# Mutating a nanobody against an LPS-assembly lipoprotein

The starting design was a nanobody (VHH) modelled against the β-strands of an LPS-assembly lipoprotein from Hyphomicrobiales. All structures and outcomes here were computed, not measured.

Target sequence: MSLPERGRLFRAFPRREFLVVAAALLLGGCTVRPLYMAEPTSPGGAPTGMAATLSSISVKPVTTRMAQEVRNQLVFLLNRGGAEPAQPAYYMTLVVSEAVQATATTQISNVANVPTADTLTLTGTYTLIDAKTNKPVLTGKRTVMSSFDVPQQEYAAIRAQANAQSRAARELAQFLQLAVAQDLAHHATK

Starting nanobody: QVQLQESGGGLVQAGGSLRLSCTTSGLDFDDYLLSWFRQAPGEEREFVGAIFPKGDATDYADSVKGRFTISRDNAKNTFYLQMNSLKTEDTAVYYCAANDLSRGGSADEPDYWGQGTQVTVSS

Predicted complex (target, then binder):
Amino acid sequence: MSLPERGRLFRAFPRREFLVVAAALLLGGCTVRPLYMAEPTSPGGAPTGMAATLSSISVKPVTTRMAQEVRNQLVFLLNRGGAEPAQPAYYMTLVVSEAVQATATTQISNVANVPTADTLTLTGTYTLIDAKTNKPVLTGKRTVMSSFDVPQQEYAAIRAQANAQSRAARELAQFLQLAVAQDLAHHATK
Amino acid sequence: QVQLQESGGGLVQAGGSLRLSCTTSGLDFDDYLLSWFRQAPGEEREFVGAIFPKGDATDYADSVKGRFTISRDNAKNTFYLQMNSLKTEDTAVYYCAANDLSRGGSADEPDYWGQGTQVTVSS
């Protein structure tokens, strides 16, 4: 009378559950989630969590064209395209430095080389300050590098560098926003 | 082997001025946030101000803004706190400090500290 129990074991749900789990893992493994997924919000549509914290940051004015371009991109990212906060929880001091160095040359004579490619290095240094206590909270830096071709025609070279500067400023702003988010998350758990 | 040493502390009358120096070794000013803190007896250590690498941007505590100025001399590996219009509440031990910017992290917990120098403001 023990032979019928072999049929019960053979018909147990484990194979069905295994196949469903395996299919779910395969589908989940192939699924790419967009980076632009909506941030958590509260009732009434206000951002919550990290999105609320980032949108509470006011970036102080800067003095150079490169710093202003980075600041504009960073403010856009922090506020998700919205306005800067009227009553910020944090102030950020931002300093941007730029270096350009030849990374490839072409010999035009026995004693002269001219650049054919340059590397742009853009470094953003920040300090985040608690607006209520005026105490520093976080500090750090991020660096981006971008290579570009240097055309022989002068105005084309000027435009090539300007385009590289704009790309580097956007990339740096993305890295700074990520760095601030990561550092704030770590600071909160301490 | 980063080392910081304050100097220039002392006794000064209210309304007077004093300049503190922080001599450093083992660091490149371009990689560090350089800062001053102070601690009065029985109080928590408080931020005074900081100077950024390149561009010479500065941040100051509200209590000292307009009276104190931070500067640096990279060739001498030294940075300074110029204190003007001193008040008796500025009496404290003053510390210089440095944060490694490539590491990042908490700005109120510098990676390196000096020994401290006493500043006493008499009325």

Numbering is sequential along each chain, with no antibody scheme. CDR3 ran alongside a target strand, its L101, G105 and A107 making backbone-to-backbone hydrogen bonds with target K141, T139 and V137, respectively. In CDR1, D31 formed a salt bridge with target K141, and L33 rested on target T139.

In CDR2, F52 covered target T93, V95 and T125 to T127, while D59 paired with target K60. Framework F47 lay against target P136, and framework Y60 and D62 hydrogen-bonded to target N134.

## L33Y

The variant carrying L33Y was a better predicted binder and became the incumbent, the best design so far. Residue 33 moved its packing from target T139 to T127, and binder P53 lost its packing against target T125. The longer aromatic side chain may have reached better across this threonine-rich surface.

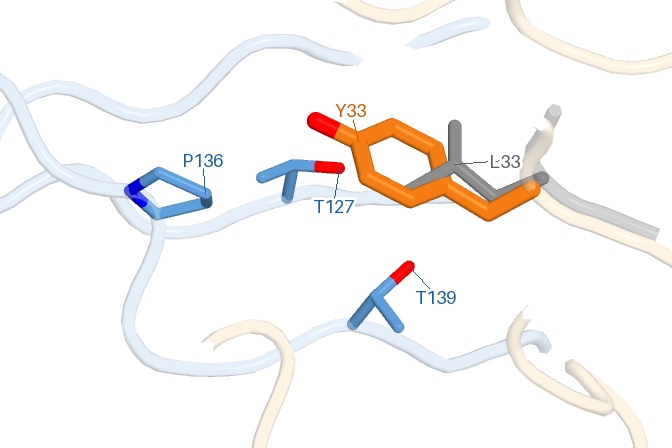
L33Y near target T127, P136 and T139, with the old side chain gray, the new one orange and target residues blue. The close-ups each come from a single predicted structure, whose polar contacts are dashed; a bond that most other predictions lack is treated as absent in the text.

## F52S and A107L

Together, F52S and A107L were predicted to be severely damaging. No reliable pose emerged. Serine would remove the ring covering target V95 and its neighbours, and leucine might crowd the backbone pairing with target V137, but neither effect was isolated.

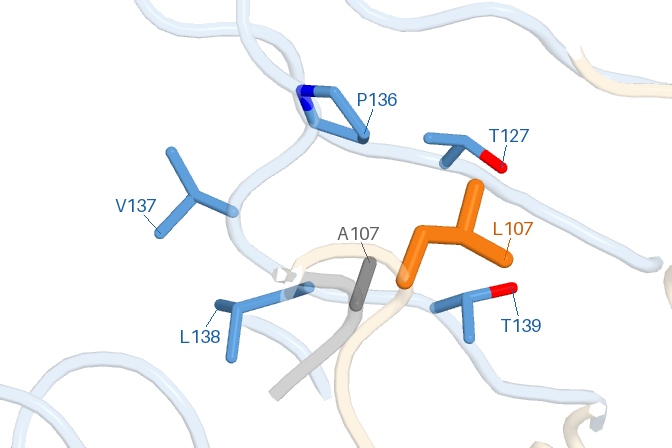
A107L, with the variant laid onto the earlier pose, near target T127 and P136 to T139.

## F52Y, G55Q and A57L

The modelled interface deteriorated with F52Y, G55Q and A57L. Y52 gained a hydrogen bond to target T127 but lost target T125 and Y126. Q55 bonded to the backbone of target V96, L57 met target T93, and binder D59 left target I129. The new polar contacts may not have repaid the lost packing.

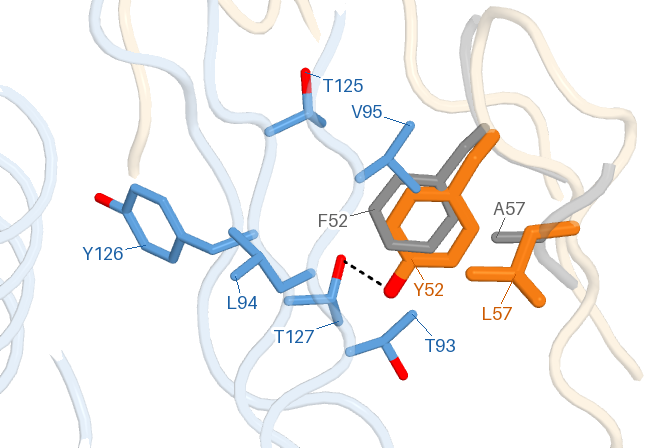
F52Y and A57L beside target T93 to V95 and T125 to T127.

## F29L and F52H

F29L with F52H was predicted to boost binding, and both were carried forward. H52 kept most of the phenylalanine's contacts, losing target T125, and hydrogen-bonded to target T127. A compact polar ring plausibly suited the threonine hydroxyls. Residue 29 had no consistent target contact before or after, though an indirect contribution remained possible.

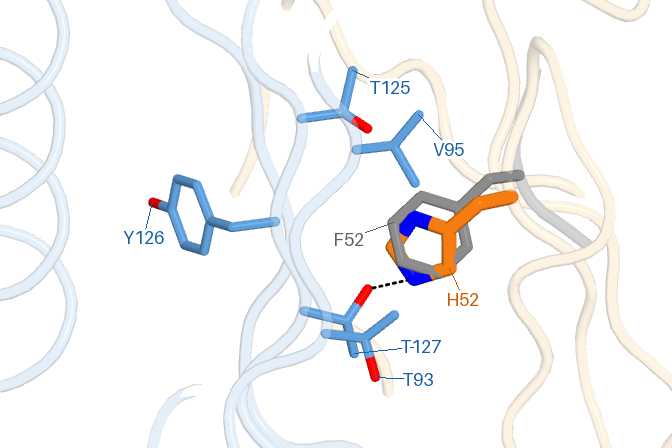
F52H among target T93, V95 and T125 to T127.

## P53I

P53I gave a poorer predicted binder. The proline had only grazed target V95 and T125, whereas isoleucine packed against T125, and binder D108 gained a salt bridge with target K190. These gains did not explain the result; proline's rigidity may have helped shape CDR2.

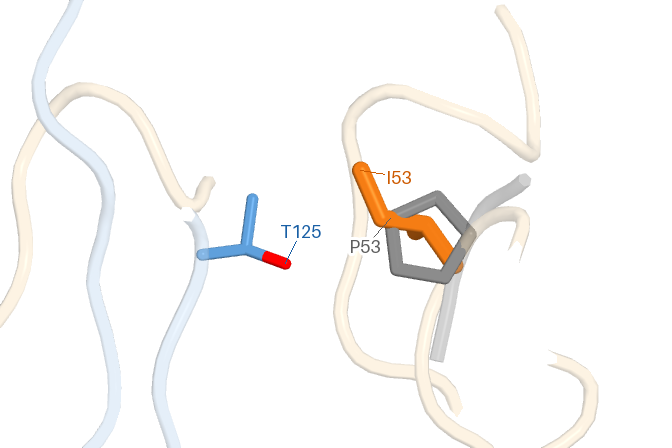
P53I next to target T125.

## D30E and H52F

Combining D30E with H52F was predicted to diminish binding sharply, and the variant could not be placed with confidence. Phenylalanine could not keep histidine's hydrogen bond to target T127, yet earlier designs had accommodated it, and D30 had made no steady contact. The old contacts left so large a loss unexplained.

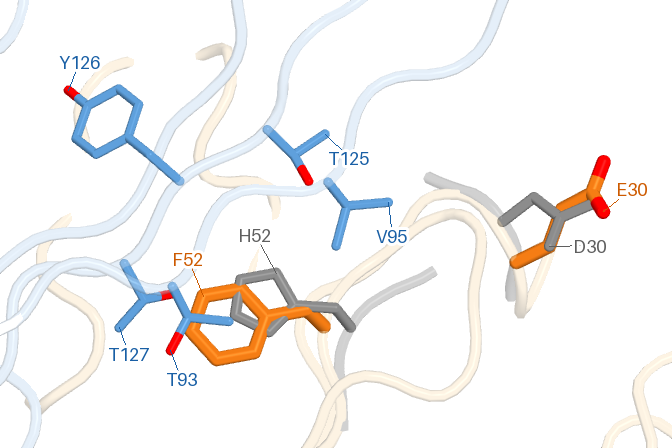
H52F and D30E, overlaid on the earlier pose, with target T93, V95 and T125 to T127.

## H52I, K54I and A107V

The modelled interface improved with H52I, K54I and A107V, making this variant the incumbent. V107 preserved the packing along target P136 to T139 and the backbone bond to V137. I52 packed only against target T125, and I54 brushed target V95 and S97. Binder Y33 lost target T127, and binder D59 lost its bonds to target K60 and T93.

Valine's preference for extended backbone may have supported the strand pairing, but the contacts did not explain the gain, and no single mutation could be credited.

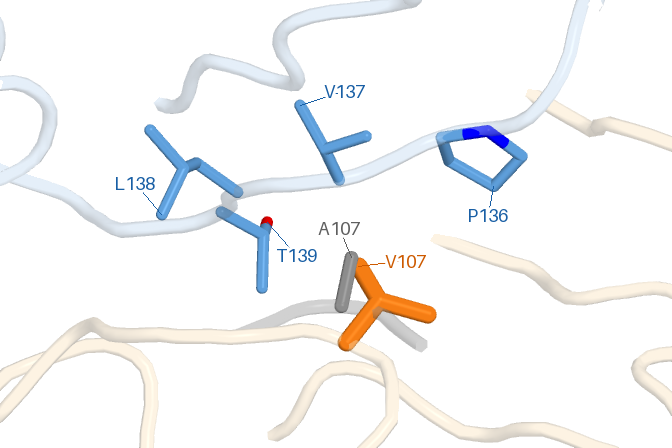
A107V against target P136, V137, L138 and T139.

## L101Y and G105Y

L101Y plus G105Y produced a far poorer predicted binder, with no dependable pose. The original residues had bonded to the backbone of target K141 and T139. Two bulky rings may have kept CDR3 from approaching that strand closely enough.

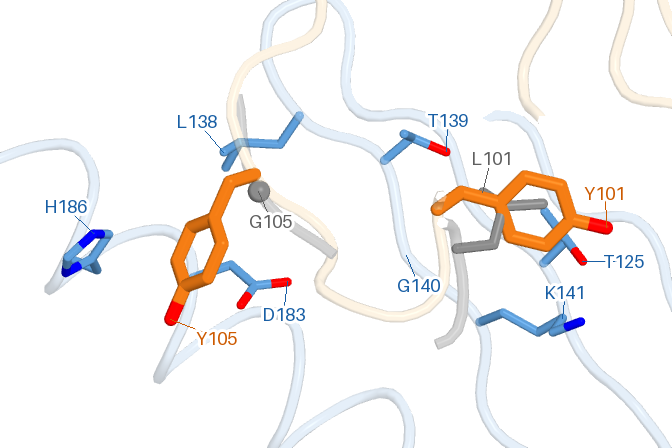
L101Y and G105Y near target T125, L138 to K141, D183 and H186.

## S102Q and S106W

S102Q and S106W were predicted to be damaging as a pair. Q102 packed against target K141, which serine had only skimmed. W106 reached target V137, L138 and H187 but gave up the hydrogen bond that S106 made to target K190, and binder I52 lost target T125. The added bulk apparently did not make up for those losses.

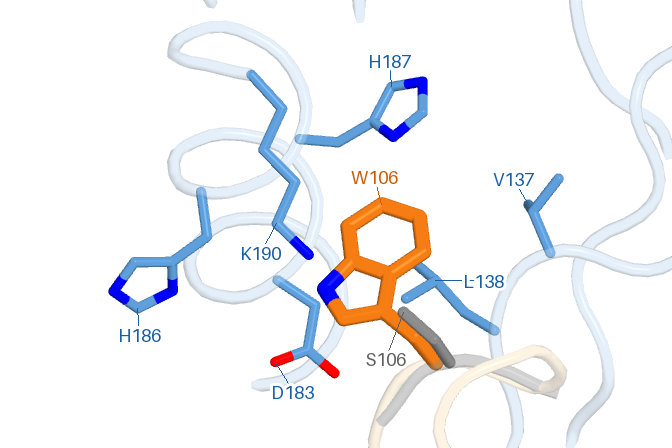
S106W beside target V137, L138, H187 and K190.

## Y33W and I52L

With Y33W and I52L, the modelled interface deteriorated greatly. W33 kept target T139 and added P136, while L52 lost its packing on target T125. Despite small gains elsewhere, framework F47 and D62 lost their contacts with target P136 and N134. The large indole may have displaced that part of the framework, although I52L could also have contributed.

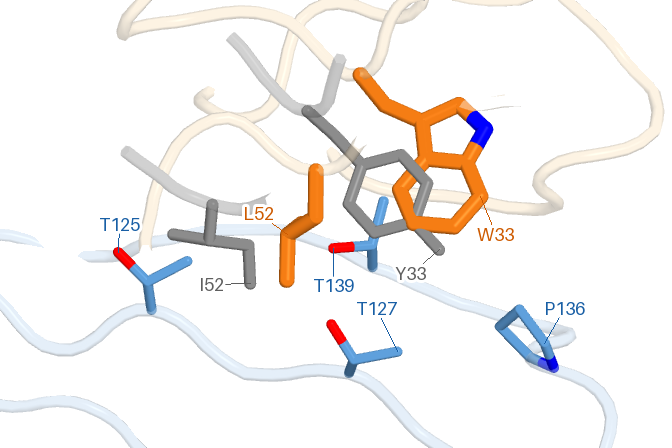
Y33W and I52L with target T125, T127, P136 and T139.

## I54T, A57G and L101V

The variant with I54T, A57G and L101V was a much poorer predicted binder. Residues 54 and 57 stayed peripheral. V101 retained only target T139, losing T125, G140 and K141, including the backbone bond. Shortening this side chain seemed the likeliest cause, and new packing by binder Y33, I52 and P53 did not compensate.

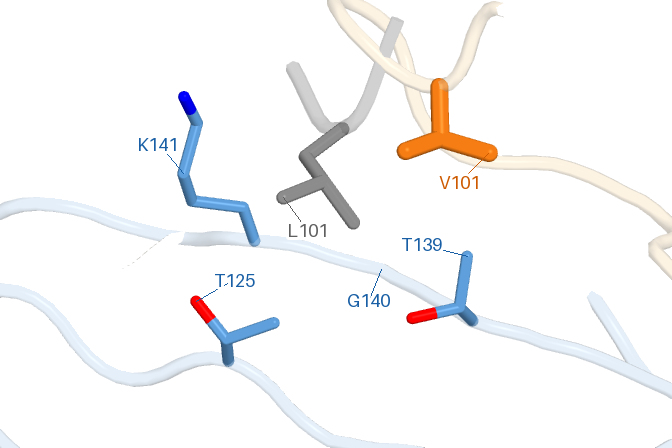
L101V facing target T125 and T139 to K141.

## N99T and G104N

N99T with G104N was predicted to diminish binding greatly. Residue 99 still only grazed target T139. N104 gained hydrogen bonds to target R142 and D183, but binder V107 lost its packing on target T139. Glycine may have allowed a loop shape worth more than the new bonds, though N99T was not tested separately.

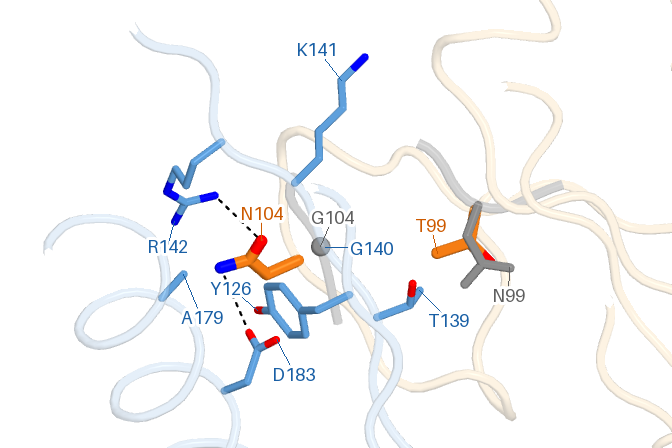
G104N and N99T near target T139 to R142 and D183.

## A57V and D59E

A57V and D59E were predicted to be advantageous, and both entered the incumbent. V57 packed against target V95, which alanine had scarcely reached, while residue 59 made only glancing contacts before and after. The valine-to-valine hydrophobic contact offered the simplest explanation, without excluding a role for E59.

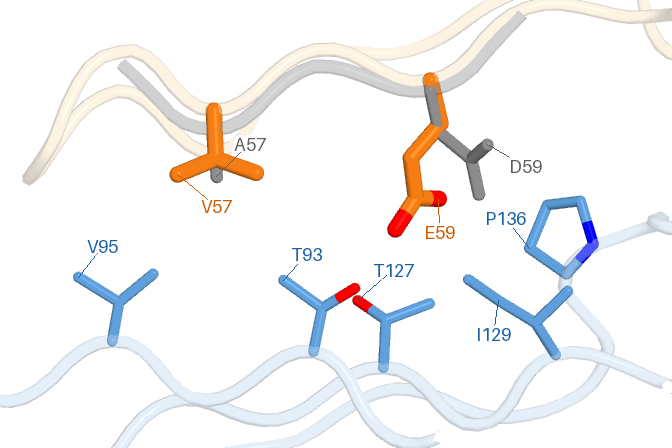
D59E and A57V over target T93, V95, T127, I129 and P136.

## D31E, Y33N and S102G

D31E, Y33N and S102G yielded a poorer predicted binder. E31 kept the salt bridge with target K141, N33 still met target T139, and residue 102 remained marginal. Binder E59 and N99 gained packing, but binder S106 lost its bond to target K190. That loss, the missing ring or a looser CDR3 could each have mattered.

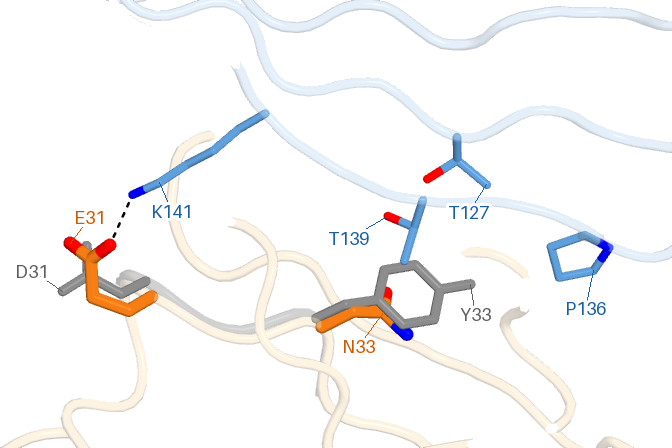
Y33N and D31E with target T127, P136, T139 and K141.

## D31Q, L101F and S102T

The modelled interface deteriorated sharply under D31Q, L101F and S102T. Q31 reduced the salt bridge with target K141 to a hydrogen bond. F101 lost target T139 and the backbone bond to K141, while T102 made little contact. Loosening the hold on both the side chain and backbone of that lysine probably outweighed the packing gained elsewhere.

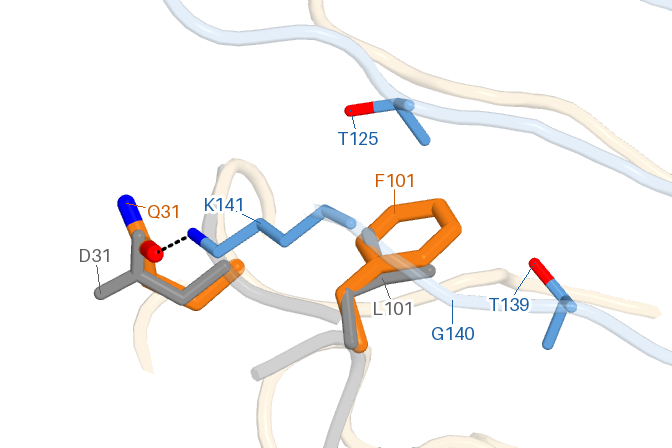
L101F and D31Q around target T125 and T139 to K141.

## G105P and V107N

G105P and V107N together were predicted to be highly damaging, leaving no trustworthy pose. Proline lacks an amide hydrogen and restricts the backbone, so it may have broken the pairing with target T139. Asparagine would also put a polar group where valine had lain along target P136 to T139.

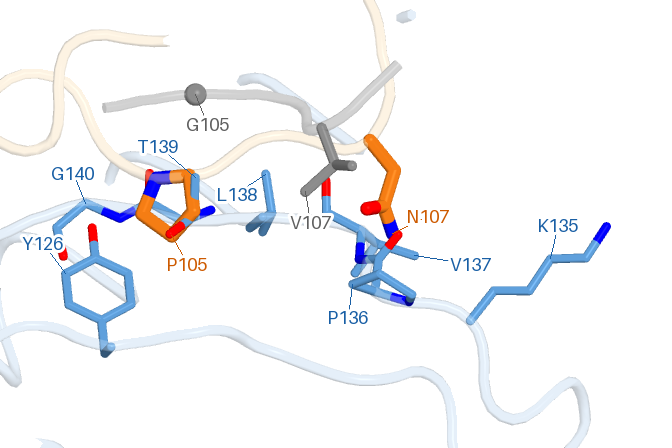
V107N and G105P, superposed on the earlier pose, beside target K135 to G140.

## Y33S and L101Y

Pairing Y33S with L101Y made a far poorer predicted binder, whose placement was uncertain. Serine removed a ring that had rested on target T139, and tyrosine may have fitted poorly into leucine's site by target T125 and K141. Both variants containing L101Y lacked a reliable pose, but each carried another mutation.

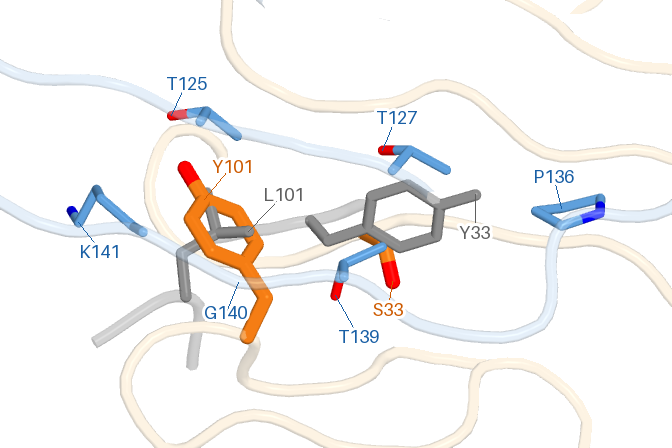
L101Y and Y33S near target T125, T127, P136 and T139 to K141.

## Y33L, G104P and S106L

Y33L, G104P and S106L were predicted to diminish binding substantially. L33 kept target T139, and P104 made only faint contacts. L106 exchanged the hydrogen bond to target K190 for packing on target L138 and H187. CDR2 gained contacts, including a salt bridge from E59 to target K60, so the cost may have come from stiffening CDR3, losing the serine's bond or undoing L33Y.

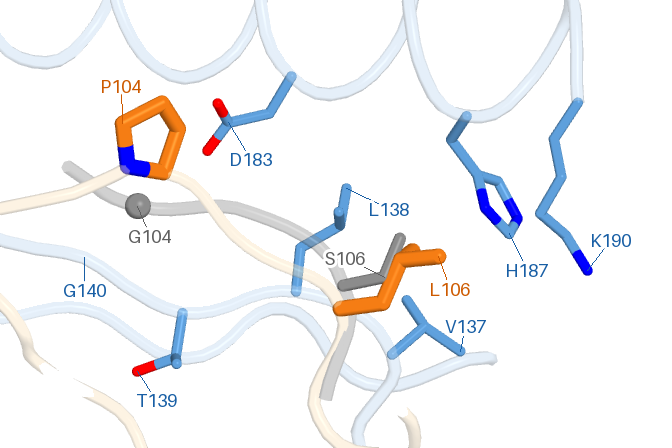
S106L and G104P near target V137 to G140, D183, H187 and K190.

## The final design

The best design was the incumbent established by A57V and D59E. It differed from the start by F29L, L33Y, F52I, K54I, A57V, D59E and A107V, and was a far better predicted binder with a confidently modelled interface.

Final sequence: QVQLQESGGGLVQAGGSLRLSCTTSGLDLDDYYLSWFRQAPGEEREFVGAIIPIGDVTEYADSVKGRFTISRDNAKNTFYLQMNSLKTEDTAVYYCAANDLSRGGSVDEPDYWGQGTQVTVSS

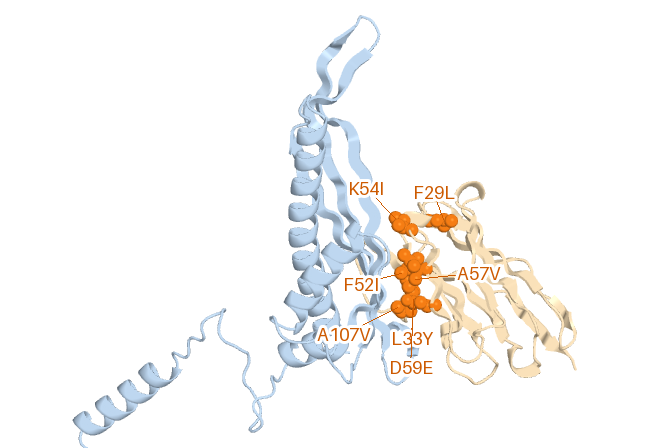
The whole final complex, with the target pale blue, the binder pale orange and side chains that differ from the start as orange spheres.

## What this target wants from a binder

The predictions favored a CDR3 paired with the target strand from V137 to K141, through the backbones of binder residues 101, 105 and 107. The preferred residues were leucine at 101, glycine at 105, and valine or alanine at 107. Around this core sat polar contacts from binder D31 to target K141, binder S106 and E109 to target K190, and binder D62 to target N134.

Across the sheet, the predictions favored moderate packing: binder Y33 on the target's threonines, F47 on target P136, I52 on target T125 and V57 on target V95. Histidine also served at binder position 52. Only tyrosine at 33 was shown to help as a single mutation; the other gains came in combinations.

The predictions disfavored replacing binder P53 with isoleucine. They also disfavored variants that replaced the CDR3 glycines at 104 or 105, put valine or an aromatic ring at 101, placed a large hydrophobic residue at 106, or put leucine or asparagine at 107, although those mutations always had partners. Extra contacts alone did not ensure better predicted binding, particularly when they came at the expense of the strand pairing or the contacts with target K141 and K190.